An arginine juts from a helix near the C-terminal end of the target, just ahead of a proline-rich tail and beside a stretch of nonpolar side chains. The target is a PemK/MazF family toxin from a type II toxin-antitoxin system of Roseobacteraceae, and the binder is an 88-residue helical minibinder. Nothing here is measured: the structures are computed, and every outcome rests on a prediction about the interface.

Target: MSDNARPPRIEPRIKSAPRPRQVYWCDFPRDAHLPEFWKTRPVLILSPKVRLYGVATVVPLSTKPQPDNHLAHDFASPLPNGGRSWAICSHVTTVAVSRLTLVDGKAPRISDEDFQEVLRLVRGTIPTPRS

Starting binder: QKHESDEEERKRLMAEYGLDIDEALFAYIMYMQQLGERAMQGQGQAQVQVQVNAEEFEEYLRQIAQQGKFSKEDFEEFIRQYGEDHHQ

This is the structural model for those sequences.
């Protein structure tokens, strides 16, 4: 009865549900043509009340500057190795919690100041009703 | 010419549904959660991806504004998590 059967439910790799303002590694789906090269990208959690076997609404983080994206926020990387990150607030999306893993055993929280700016930019992506 | 930014216009439009912009943001995030959970549970009819259809979102906003499907407690908790890092 499977029509290329839905993927099996993957056990979460984190033990507690993610909470807003935390950063996790996320294994975004790809065709997996490249082995290690595509395994993880950091995401910032926006949604509250995430269930461990559910989905989270997230903003992906990039190390690539976003000069033409006014909905990207440039800030100090939350990752241990430092550097700069850009929160791509134009790409709010949902991912299964099973795609998330801890950053060196932790879920770092970005500063309140940076999170407020991310939220301000995400407000700019809210679909408006047709006039 | 306009003196109103797109952000100010969005605030005015959301006010037509009785929502301030923070409530609208929370509603948007929760709506995306619903879409994502439906896509995960769907039986192959998950045509609703994470792409938000503006007309369907407008209907959701109207329901929130009229019927209070939106938990004020959850909203206040959401806002509080932004303002203070009281991790012990």
């Amino acid at each position: 009865m499977s029509d290329n059967a839905r993927p099996p439910r993957i056990e979460p790799r984190i033990k507690s549900a993610p909470r807003p303002r935390q950063v996790y590694w996320c294994d975004f789906p790809r065709d997996a043509h490249l082995p290690e090269f595509w395994k993880t990208r950091p995401v910032l959690i926006l949604s509250p009340k995430v269930r461990l076997y559910g989905v989270a609404t997230v903003v992906p983080l990039s190390t690539k500057p976003q000069p033409d994206n006014h909905l990207a926020h440039d800030f100090a990387s939350p990752l241990p190795n430092g550097g700069r990150s850009w929160a791509i607030c134009s790409h709010v999306t949902t991912v299964a919690v099973s795609r998330l893993t801890l950053v060196d055993g932790k879920a770092p929280r970005i500063s309140d100041e940076d999170f407020q700016e991310v939220l301000r930019l995400v407000r700019g992506t809210i679909p408006t009703p047709r006039s | 010419q306009k003196h109103e930014s797109d952000e100010e216009e969005r605030k005015r439009l959301m006010a037509e549904y009785g929502l301030d912009i923070d409530e609208a943001l929370f509603a948007y995030i929760m709506y995306m959660q619903q879409l994502g959970e439906r896509a995960m549970q769907g039986q192959g009819q998950a045509q609703v991806q994470v792409q938000v259809n503006a007309e369907e979102f407008e209907e959701y906003l109207r329901q929130i504004a009229q019927q209070g499907k939106f938990s004020k407690e959850d909203f206040e908790e959401f806002i509080r998590q932004y303002g203070e890092d009281h991790h012990q």

That arginine is the target's Arg123. The binder's second helix runs past it and on toward the strand bearing Val55 and Thr57, while its first and third helices meet the tail. Each variant is built on and compared with the incumbent, the best design so far.

What does I21Q+Q33W do to the starting design? The modelled interaction gets much weaker, and the variant cannot be placed reliably on the target. Both changes fall in the binder's second helix, where Ile21 lies against the target's Arg123 and Gln33 hydrogen bonds to Ser47, Thr57 and the backbone of Val55 and Thr57. Tryptophan may be too bulky for that polar niche, but the paired changes leave the cause open.

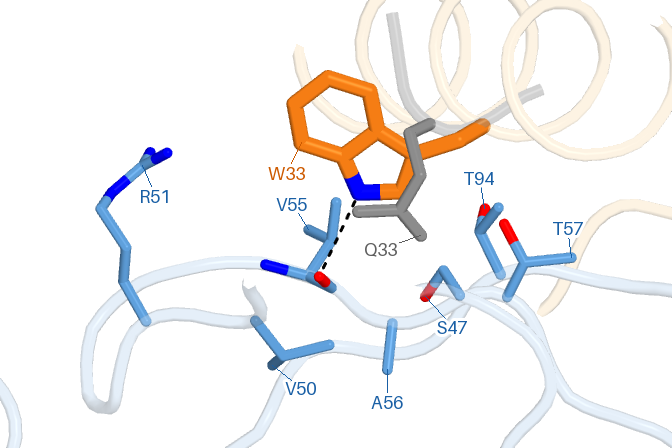
Q33W is shown near the target's Ser47, Val55 and Thr57, with the old side chain gray, the new one orange and target residues blue. Throughout, dashed lines are the polar contacts of just the one model drawn; some don't hold up in repeat predictions, and the text doesn't count them.

How does Y17G+E37S fare? It leaves the modelled interaction far weaker, with no dependable binding arrangement. In the incumbent, first-helix Tyr17 rests on the target's Pro129, and second-helix Glu37 touches Val55 and forms a salt bridge with the target's Arg51. Glycine removes the ring and tends to loosen a helix, while serine is short and uncharged. Either loss could matter.

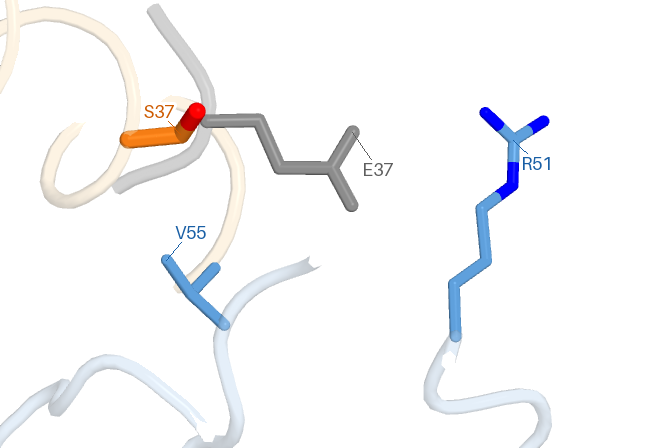
E37S is shown with the target's Arg51 and Val55.

What about M32L, also in the second helix? The modelled interaction is about as strong as before. The binder's Met32 leans on the target's Val92, and leucine keeps that contact while also reaching Thr57. Either nonpolar side chain seems to serve here, and the incumbent stays.

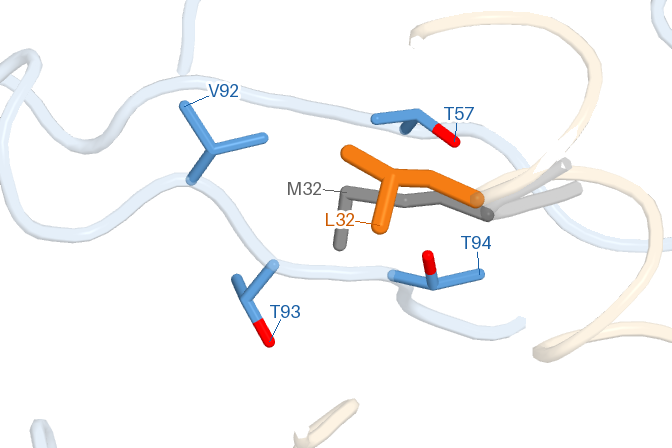
M32L is shown beside the target's Thr57 and Val92.

And E9R, a charge reversal in the first helix? It makes no real difference to the modelled interaction. The binder's Glu9 has no lasting contact, whereas arginine reaches the target's Gly124 and hydrogen bonds to the backbone of Arg123. The binder's Tyr82 also gains a backbone hydrogen bond to Gln116, but its Arg10 loses backbone bonds to Gly124 and Ile126. One arginine appears to gain at the other's expense, and the change is not kept.

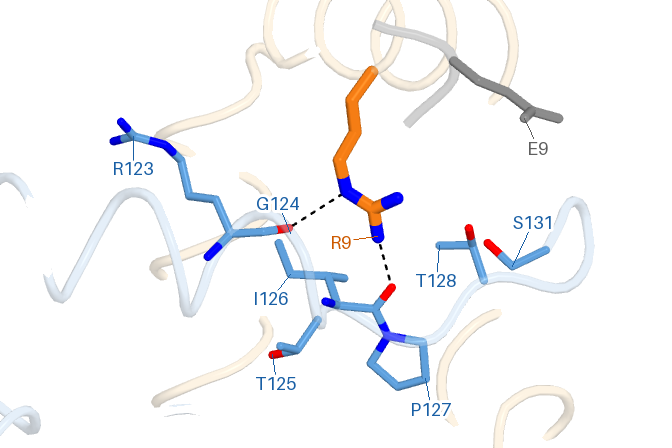
E9R is shown along the target's Arg123, Gly124, Ile126 and Thr128.

What follows from I29Y, midway along the second helix? A much weaker modelled interaction results, and the binder's position becomes uncertain. Its Ile29 sits against the target's Leu46 and Ser47. As the only change, tyrosine accounts for the loss, probably because its long, rigid ring cannot fit where a compact branched side chain does.

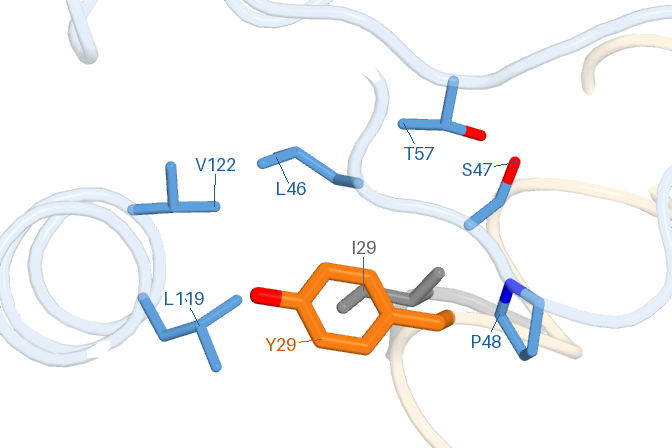
I29Y is shown among the target's Leu46, Ser47 and Pro48.

How does L25Y+F57E compare? The modelled interaction weakens sharply, and no convincing complex emerges. The binder's Leu25, in the second helix, nestles among the target's Leu119, Val122, Arg123 and Ile126, while its third-helix Phe57 covers Ile126 and Pro127. One change adds bulk to a close fit and the other sets a charge against a greasy surface, so either could be responsible.

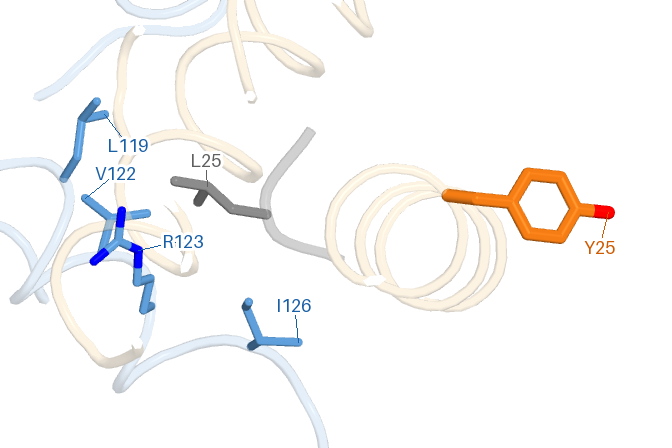
L25Y is shown near the target's Leu119, Val122, Arg123 and Ile126, with the variant laid onto the earlier design's pose.

What happens with V52T, in the loop before the third helix? The modelled interaction holds roughly level. The binder's Val52 lies against the target's Pro127, which threonine, similar in shape but more polar, only grazes. The binder's Met40 also loses touch with Ala96. Neither contact seems decisive, and valine is retained.

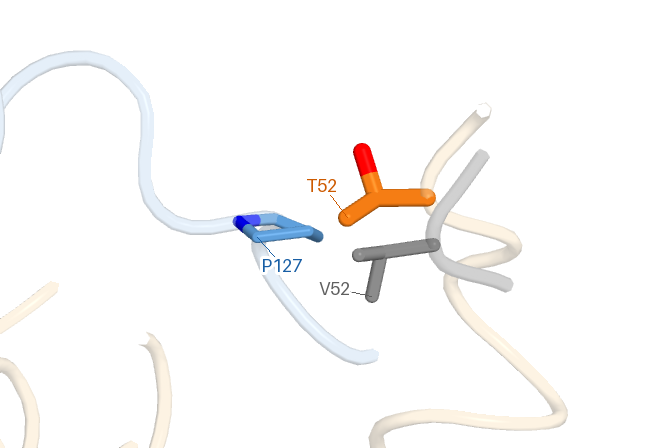
V52T is shown next to the target's Pro127.

Where does Y28E lead? The modelled interaction becomes far weaker, with no trustworthy placement of the binder. From the second helix, Tyr28 spreads its ring over the target's Val122, Ile126 and Pro127. Glutamate takes away that broad surface and brings a charge among nonpolar residues, a likely reason for the loss.

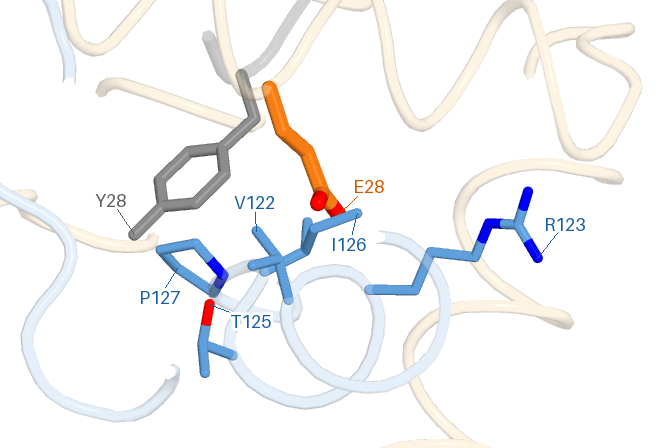
Y28E is shown near the target's Val122, Ile126 and Pro127, with the variant laid onto the earlier design's pose.

What comes of Q33H? The modelled interaction gets stronger, and this variant becomes the incumbent. Histidine gives up glutamine's hydrogen bonds to the target's Ser47 and to the strand backbone, but keeps the one to Thr57 and fits against Ser47, Val55, Ala56 and Thr57. Elsewhere the binder's Tyr28 gains hydrogen bonds to the side chain and backbone of Thr125, while its Leu25 and Ile29 part from Ile126 and Ser47, respectively. A small polar ring may seat the helix better, where the larger tryptophan may crowd it.

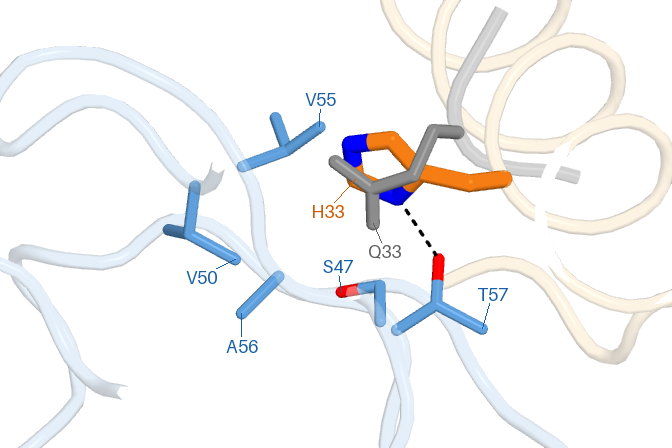
Q33H is shown with the target's Ser47, Val55, Ala56 and Thr57.

How does the new incumbent respond to Y28W? Its modelled interaction gets much weaker. Tryptophan still meets the target's Val122 and Ile126, but loses tyrosine's contact with Pro127 and its hydrogen bonds to Thr125. The binder's Val50 also comes away from Val92. An aromatic ring alone is apparently not enough, and tyrosine's shape and hydroxyl both seem to count.

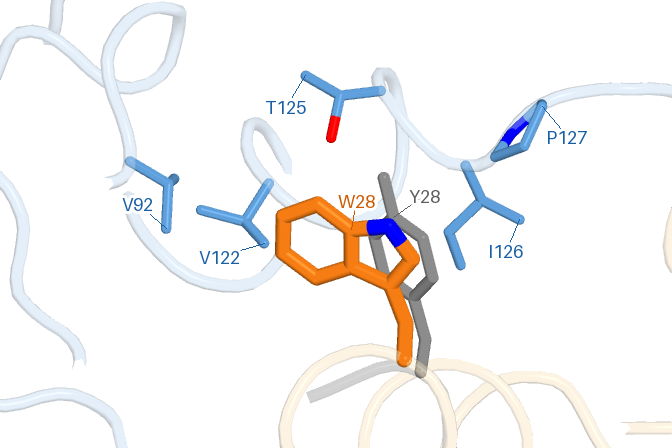
Y28W is shown with the target's Val122, Thr125, Ile126 and Pro127.

What is the effect of K2Q, near the binder's N-terminus? The modelled interaction is essentially unchanged. Neither lysine nor glutamine makes lasting contact with the target from this loop, which fits the result. The incumbent stands.

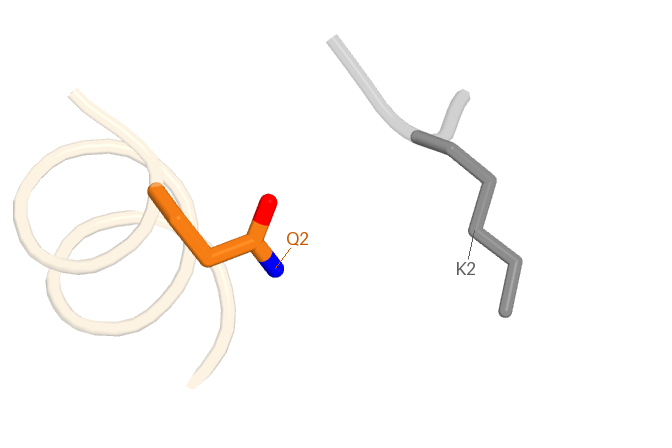
K2Q is shown with the old binder laid onto the new pose and no target residue close enough to draw.

What does Q1D+E84L bring? The modelled interaction grows much stronger, and both changes are carried forward. The binder's first residue stays clear of the target either way. In the loop after the fourth helix, Glu84 gives up a salt bridge with the target's Arg109, and leucine only brushes Gln116 and Leu119. Nearby, the binder's Tyr82 gains contact with Pro48 and a backbone hydrogen bond to Gln116, while its Asp85 loses a salt bridge with Arg21 and its Glu58 slips from Pro129. This end of the binder may settle better, but the contacts hardly explain so large a gain, and neither change is tested alone.

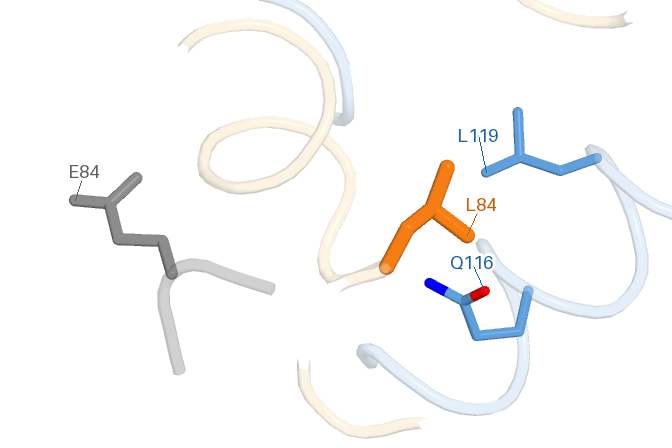
E84L is shown near the target's Gln116 and Leu119, with the old binder laid onto the new pose.

How does Y28W+E58V turn out? The modelled interaction is weaker, so both changes are dropped. Valine, in the third helix, makes firmer contact with the target's Pro129 than Glu58 does. Tryptophan keeps Ile126, Pro127 and a hydrogen bond to the Thr125 side chain, but loses Val122 and the bond to the Thr125 backbone. The binder's Gln49 also loses a hydrogen bond to His91. Given its earlier result, tryptophan is the likelier cause, though valine's own effect is unknown.

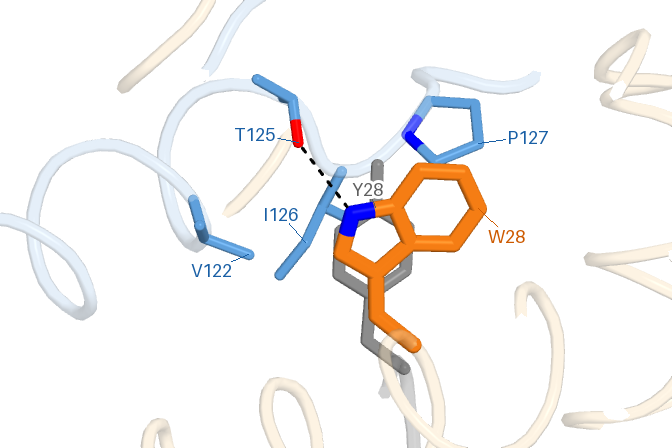
Y28W is shown beside the target's Val122, Thr125, Ile126 and Pro127.

And I21E+Q51R? This pair strengthens the modelled interaction and takes over as the incumbent. The binder's Ile21 lies against the target's Arg123, which glutamate only skims, and the binder's loop position 51 has no lasting contact as glutamine or arginine. An acid near Arg123 could be electrostatically favorable, but no new salt bridge appears. The contacts do not explain the gain or show which change supplies it.

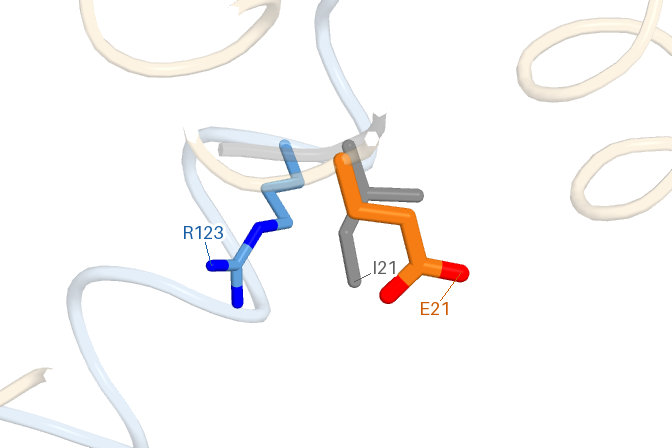
I21E is shown next to the target's Arg123.

What does E9R do in this setting? The modelled interaction stays about where it is. The binder's Glu9 now touches the target's Thr128, and arginine does the same. The position seems indifferent to the sign of its charge, and glutamate remains.

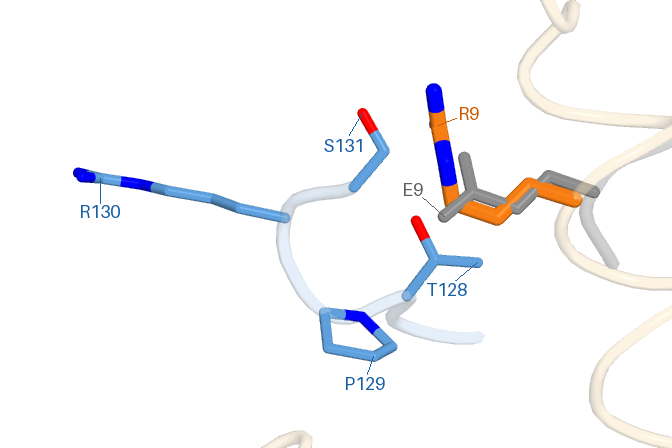
E9R is shown along the target's Thr128, Pro129 and Arg130.

What about combining them as E9R+Y28W? The modelled interaction gets weaker, and the incumbent is kept. Arginine again touches the target's Thr128, and since it is neutral alone, the loss points to tryptophan. The larger ring reaches Val122, Thr125, Ile126 and Pro127 and hydrogen bonds to the Thr125 side chain, but its backbone partner is Val122 instead of Thr125. Every tryptophan variant at position 28 lacks that bond to the Thr125 backbone, which suggests that tyrosine's exact geometry matters.

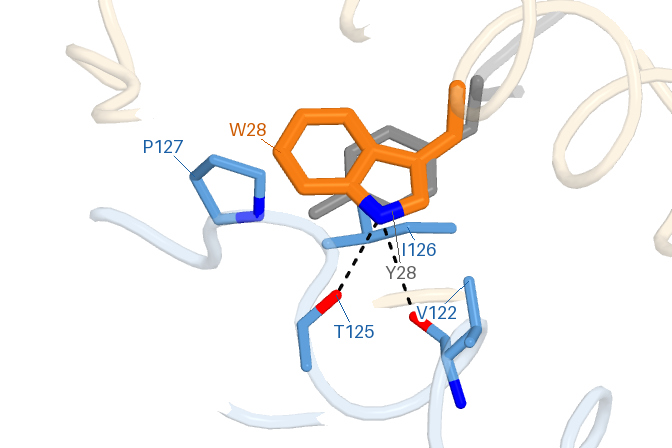
Y28W is shown against the target's Val122, Thr125, Ile126 and Pro127.

The best design overall carries Q1D+I21E+Q33H+Q51R+E84L. Its modelled interaction is much stronger than that of the starting design, and its interface is predicted with confidence.

Final binder: DKHESDEEERKRLMAEYGLDEDEALFAYIMYMHQLGERAMQGQGQAQVQVRVNAEEFEEYLRQIAQQGKFSKEDFEEFIRQYGLDHHQ

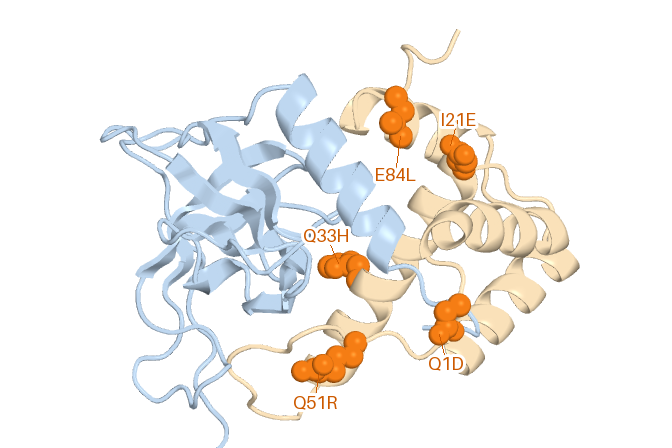
The whole final complex is shown with the target pale blue, the binder pale orange and the side chains that differ from the start as orange spheres.

So what does this target want from a binder? The predictions favor a second helix with closely fitted side chains: tyrosine at 28 to cover the target's Val122, Ile126 and Pro127 and hydrogen bond to Thr125, a compact nonpolar residue at 29 against Leu46, and histidine at 33 to bond with Thr57. Position 32 accepts methionine or leucine against Val92.

Around that core, the favored design sets Leu25 against the target's Leu119, Asp22 against Arg123 and Phe57 over Ile126 and Pro127. Its Arg10 bonds to the backbone of Gly124 and Ile126, its Tyr82 lies among Pro48, Phe115 and Leu119, and its Val48 and Val50 pair backbone to backbone with Thr94 and Val92. None of these binder residues is tested singly. The predictions also favor Q1D+E84L and I21E+Q51R, though only as pairs, and show little preference among the residues tried at binder positions 2, 9 and 52.

They argue against glutamate or tryptophan at 28 and tyrosine at 29. Less certainly, because the evidence comes from paired changes, they discourage large rings at 25 and 33, a charge at 57, and trimming the side chains at 17 and 37.